# Fitting a minibinder to a four-helix bundle

The target is a four-helix bundle protein from Flavobacteriaceae: MSLVTDIYKEVKIFPSDELYALTSQIKRSATSIPSNIAEGYGREGTKDYLRFLNIALSSLFELQTQIEIAHNLKFLKEENFNKLYENTREIERMFTSFIKKINV

The starting binder has 70 residues: DAHEELKNFFRRVKNYAKNHGGSPEFKSYLEKAAAETEELEKKYGDESEPVALALWALKNYVEGLLLEQQ

The binder's helix 3 lies across a largely hydrophobic stretch of the target, running from F98 past I37 and P34 to the N terminus. The binder's helix 1 covers the target's neighboring A38, E39 and Y41.

All structures here are computed, and every change in binding is a model's judgment of the interface rather than a measurement. Each design makes one or more swaps in the current lead, the best binder so far, and is compared with it.

## The target's Y41 edge and N terminus

What does K7→Y do to the binder, whose lysine forms a salt bridge with the target's E44? The design is predicted to bind more weakly. The tyrosine rests on target G42, the salt bridge goes, and binder H3 moves its hydrogen bond to the backbone of target Y41. A bulky ring may sit awkwardly at this edge.

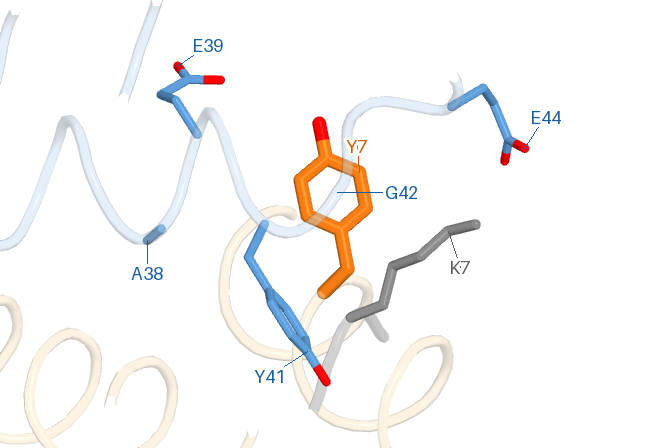
K7→Y, with the old side chain in gray, the new one in orange, and target residues including Y41, G42 and E44 in blue. Dashes in these pictures mark polar contacts in a single prediction; the text follows the consensus of the predictions, so the two can differ.

How do F10→I, N60→F, G64→V and L67→W fare together? F10 covers target A38 and E39, N60 hydrogen-bonds to target S2 and the backbone of L3 and V4, G64 grazes V4, and L67 meets V4 and Y8. Predicted binding is far weaker. The model cannot place the binder reliably, and no single swap can be blamed.

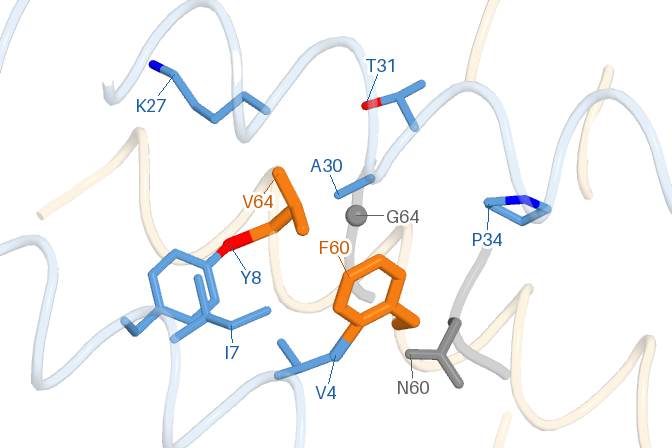
N60→F and G64→V near target V4, Y8 and P34.

What about H3→Y with N60→R, replacing residues that hydrogen-bond to the target's Y41 and N terminus, respectively? This pair is predicted to bind much more weakly, with no dependable binding position. Disturbing polar contacts at both ends of the site may be too costly.

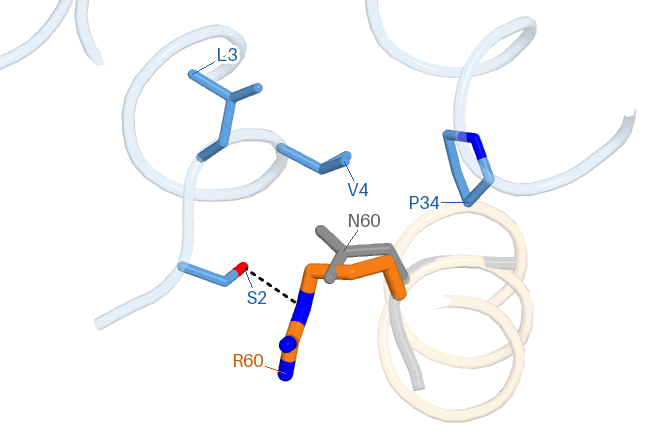
N60→R beside target S2, L3, V4 and P34.

What happens with A57→V and N60→V? A57 sits against target P34 and I37, and N60 also touches P34. The design is predicted to bind far more weakly, and its placement is uncertain. Valine could crowd the alanine's space, and its side chain cannot make asparagine's hydrogen bonds.

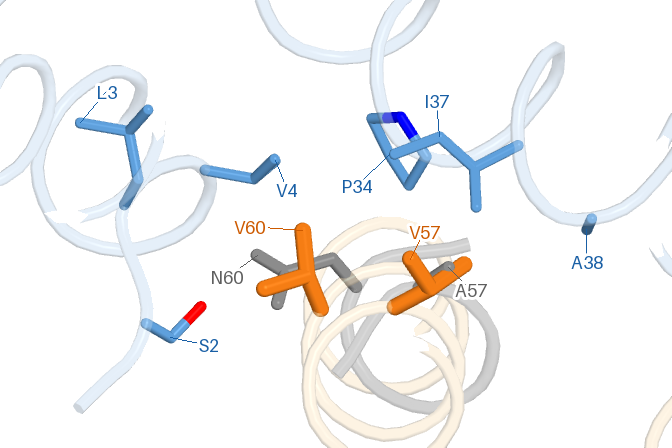
A57→V and N60→V with target V4, P34 and I37.

And N60→I alone, where the asparagine lies against target V4 and P34? Modelled binding is again much weaker, with no trustworthy arrangement of the complex. This swap isolates position 60. Backbone groups at the start of a helix often lack hydrogen-bond partners, so the target's L3 and V4 probably favor an amide over a hydrocarbon.

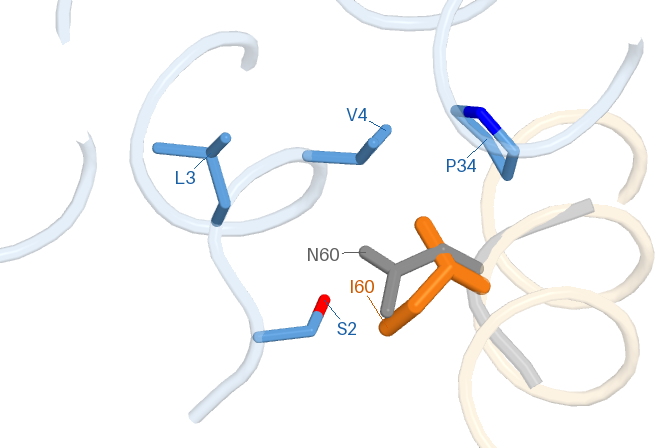
N60→I facing target S2, L3, V4 and P34.

How does H3→L go, given that the histidine both touches and hydrogen-bonds to target Y41? The binder is predicted to bind more weakly. Leucine hardly reaches the tyrosine, and binder L6 loses contact with it too, suggesting that histidine helps hold this end of helix 1 in place.

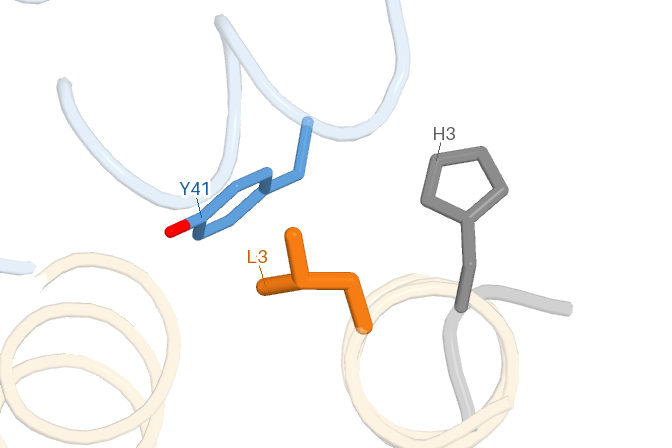
H3→L next to target Y41.

What comes of combining H3→K, W56→L, N60→M and L67→A? W56 nestles among target L3, I33, P34, I37 and I91, while H3 meets target Y41, and N60 and L67 cover the N-terminal stretch. The combination is predicted to bind more weakly. K3 still touches Y41, A67 keeps Y8, and L56 contacts target I91 and M94. M60 reaches into the tryptophan's former patch, which may partly offset its missing hydrogen bonds.

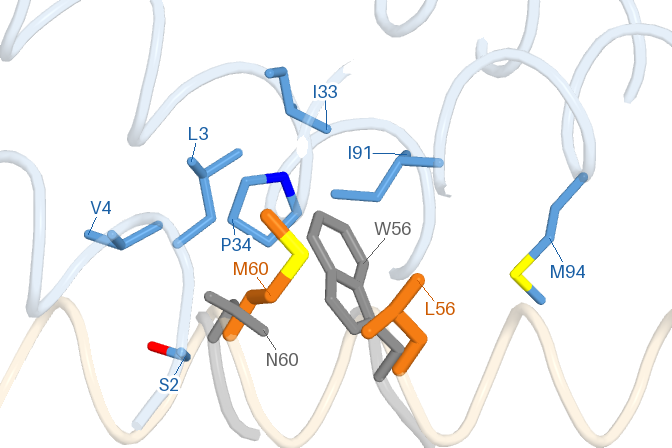
N60→M and W56→L among target L3, I33, P34, I91 and M94.

Where do N60→Y and L67→M take the binder, when both old residues lean on target V4? To far weaker predicted binding. Y60 bonds to the backbone of target M1 and S2 instead of L3 and V4, M67 only skims T5 and Y8, and binder E63 loses its bond to S2. Which backbone groups are reached seems to matter. The starting binder remains the current lead.

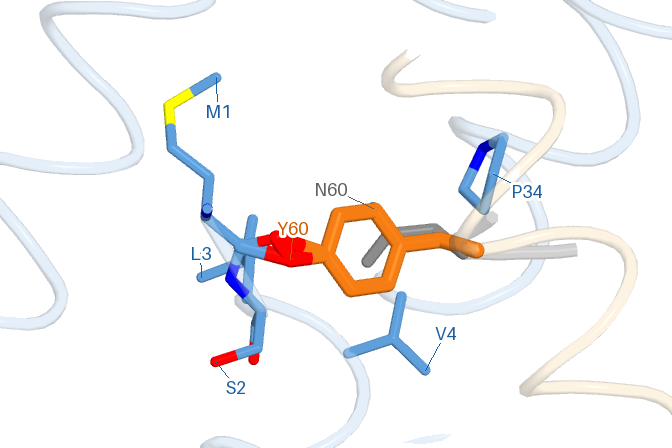
N60→Y with target M1, S2, L3 and V4.

## The patch around the target's F98

What is the effect of P50→A, early in helix 3, where the proline rests on target F98? The design is predicted to bind far more tightly and becomes the current lead. Alanine keeps that contact, binder L53 adds target F95, and binder E68 now touches and hydrogen-bonds to target Y8. Removing proline's rigid ring may let the whole helix settle better.

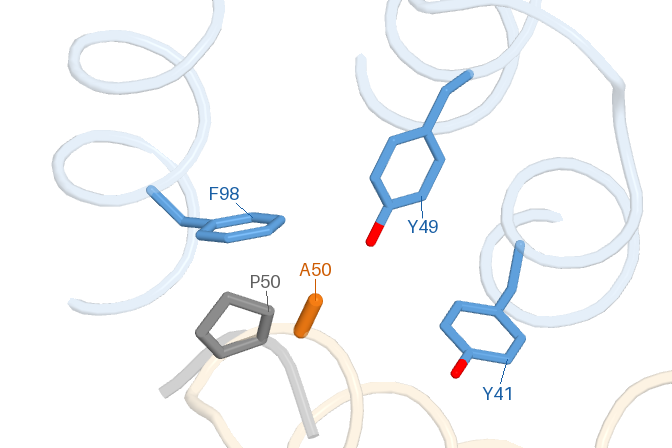
P50→A near target Y41, Y49 and F98.

How does the binder take L53→P, at a leucine touching target I37, M94, F95 and F98? It is predicted to bind more weakly. Proline loses I37 while keeping the rest, and binder N60 loses its bond to target S2. Lacking a backbone NH, proline probably strains the helix.

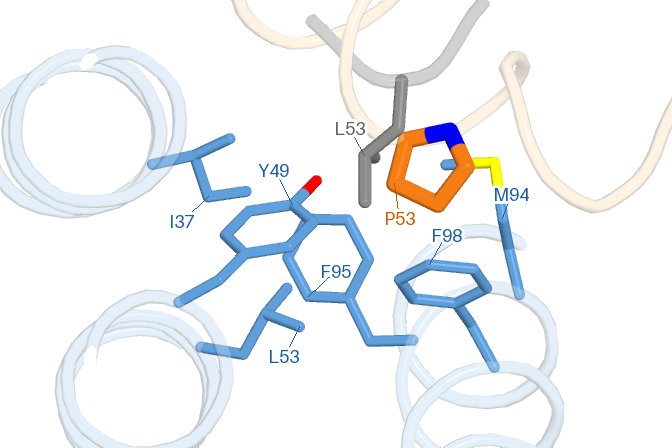
Binder L53→P against target I37, M94, F95 and F98.

What if A50→W, Y61→I, G64→A and L67→V arrive together? A50 touches target F98, Y61 meets S35, G64 brushes V4 and Y8, and L67 covers V4, T5 and Y8. Predicted binding weakens sharply. W50 spreads over a patch including target I37, Y41 and Y49, and I61 shifts to P34, while binder E68 loses Y8. The large ring might lever the helix out of position, though the other swaps could contribute.

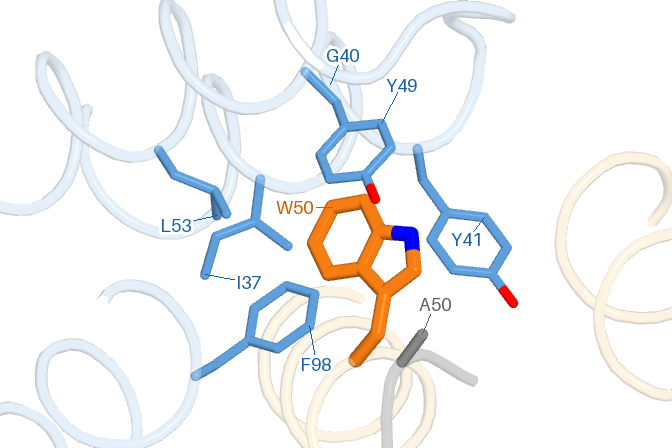
A50→W amid target I37, Y41, Y49 and F98.

## Helix 1 and the target's E39

What follows from A2→Q, F10→V, K14→E and L67→P? A2 scarcely meets target Y41, F10 lies on A38 and E39, K14 forms a salt bridge with E39, and L67 covers V4, T5 and Y8. The design is predicted to bind much more weakly, and the model finds no convincing fit. Repulsion between binder E14 and target E39 is one plausible cause, and a proline in helix 3 is another.

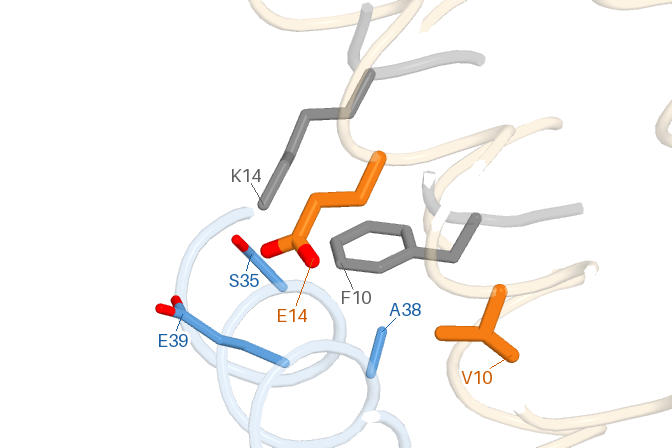
F10→V and K14→E opposite target S35, A38 and E39.

Does K14→R alone change anything, at the lysine paired with target E39? It does: the binder is predicted to bind more weakly. Arginine keeps the salt bridge, while distant binder E68 loses target Y8. The local contacts do not explain the result.

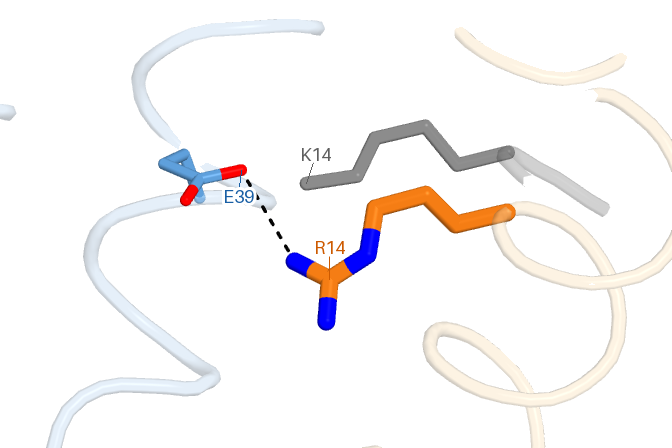
K14→R alongside target E39.

## Helix 3, from the target's Y8 to Y41

What do N60→Q and E68→D bring? N60 hydrogen-bonds to the target's N-terminal residues, and E68 to its Y8. This design is predicted to bind more tightly, so both swaps join A50 in the current lead. Q60 bonds to the backbone of target M1, L3 and V4, D68 holds Y8, and binder V51 gains target Y41, though binder L53 and W56 shed some contacts. The longer amide may suit that backbone, but neither swap is tested alone.

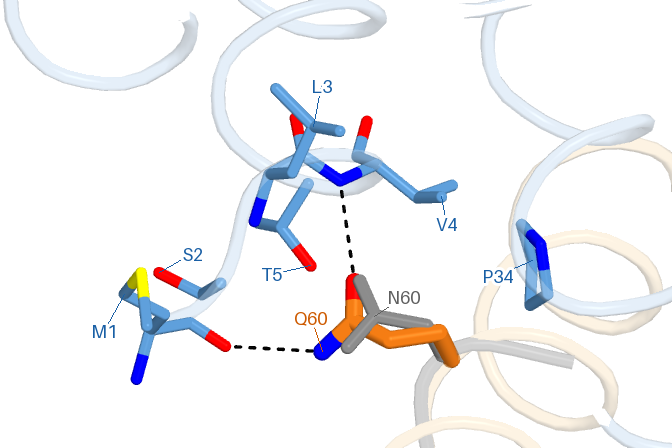
N60→Q by target M1, L3, V4 and P34.

How about V51→W and L58→Y, where the valine contacts target Y41 and the leucine just grazes target A38? The pair is predicted to bind far more weakly. Y58 settles on A38, but W51 hardly meets Y41, and binder F10 loses target E39. There may be too little room for these rings.

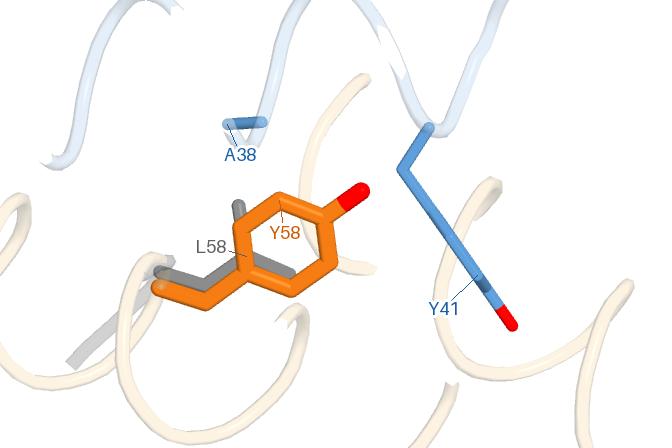
L58→Y near target A38 and Y41.

And V51→Y with L67→H, replacing side chains that rest on target Y41 and on V4 and Y8? Computed binding is much weaker here too. H67 hydrogen-bonds to target T5 but leaves V4, Y51 makes only glancing contact with Y41, and binder H3 no longer lies against that tyrosine. An aromatic at position 51 is a suspect shared with the previous design.

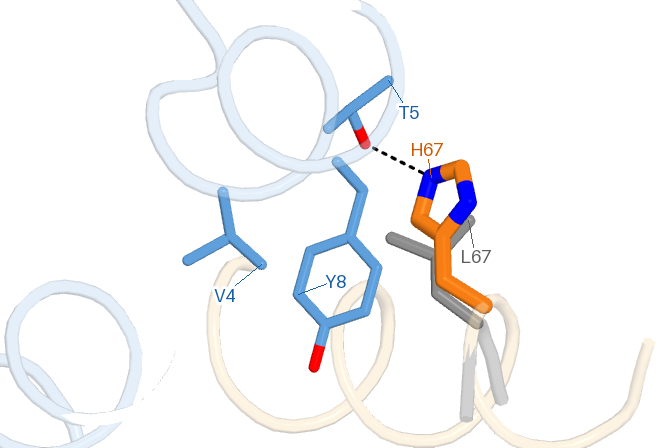
L67→H with target V4, T5 and Y8.

What results from K7→N, K42→A, A54→Q and D68→E? In the current lead, K7 touches target G42, A54 touches Y41 and D68 bonds to Y8, while binder K42, on helix 2, has no lasting target contact. The design is predicted to bind more tightly, and all four swaps are kept. N7 meets target Y41 and bonds to the G42 backbone, Q54 spans A38 and Y41, and E68 retains Y8. Fuller coverage around Y41 may explain the gain, though no swap can be credited individually.

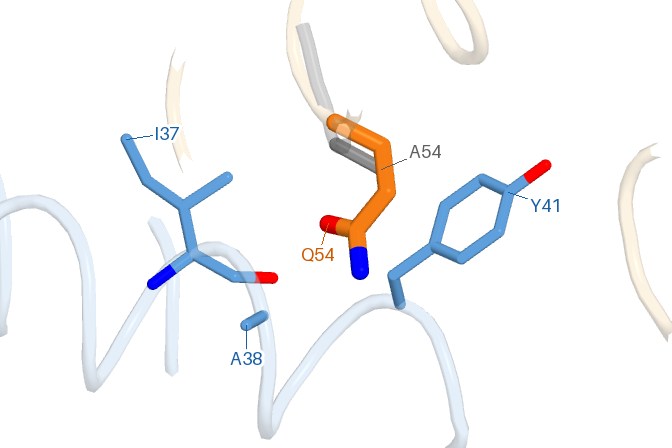
A54→Q beside target I37, A38 and Y41.

## The whole interface

That design is the best overall and is predicted to bind far more tightly than the start. It carries K7→N, K42→A, P50→A, A54→Q and N60→Q: DAHEELNNFFRRVKNYAKNHGGSPEFKSYLEKAAAETEELEAKYGDESEAVALQLWALKQYVEGLLLEQQ

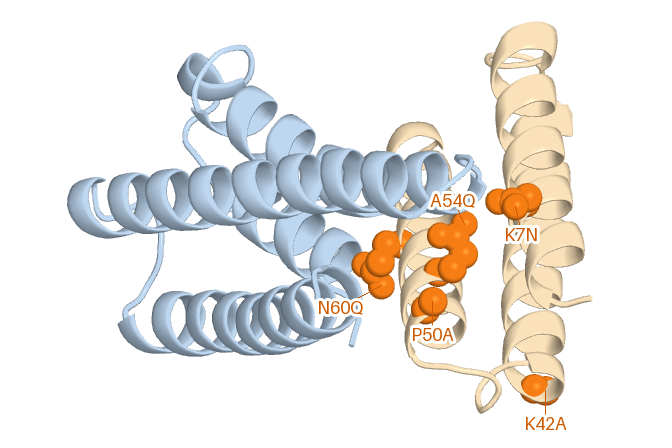
The final complex, with the target in pale blue, the binder in pale orange, and side chains that differ from the start as orange spheres.

The predictions favor an amide, asparagine or glutamine, at binder position 60 to hydrogen-bond with the backbone of target L3 and V4. Every design with a hydrophobic, aromatic or charged residue there fares worse. They also favor alanine over proline at position 50, the clearest gain from a single swap. Between these positions, binder L53, W56 and A57 supply hydrophobic packing, and farther along, L67 and an acidic residue at 68 hold target Y8.

On helix 1, the favored pattern is F10 and K14 against target E39, with H3, L6 and N7 joining helix 3's Q54 around target Y41. The predictions argue against proline in helix 3 and, less directly, against large aromatics at binder positions 50 and 51, even where a ring adds contacts.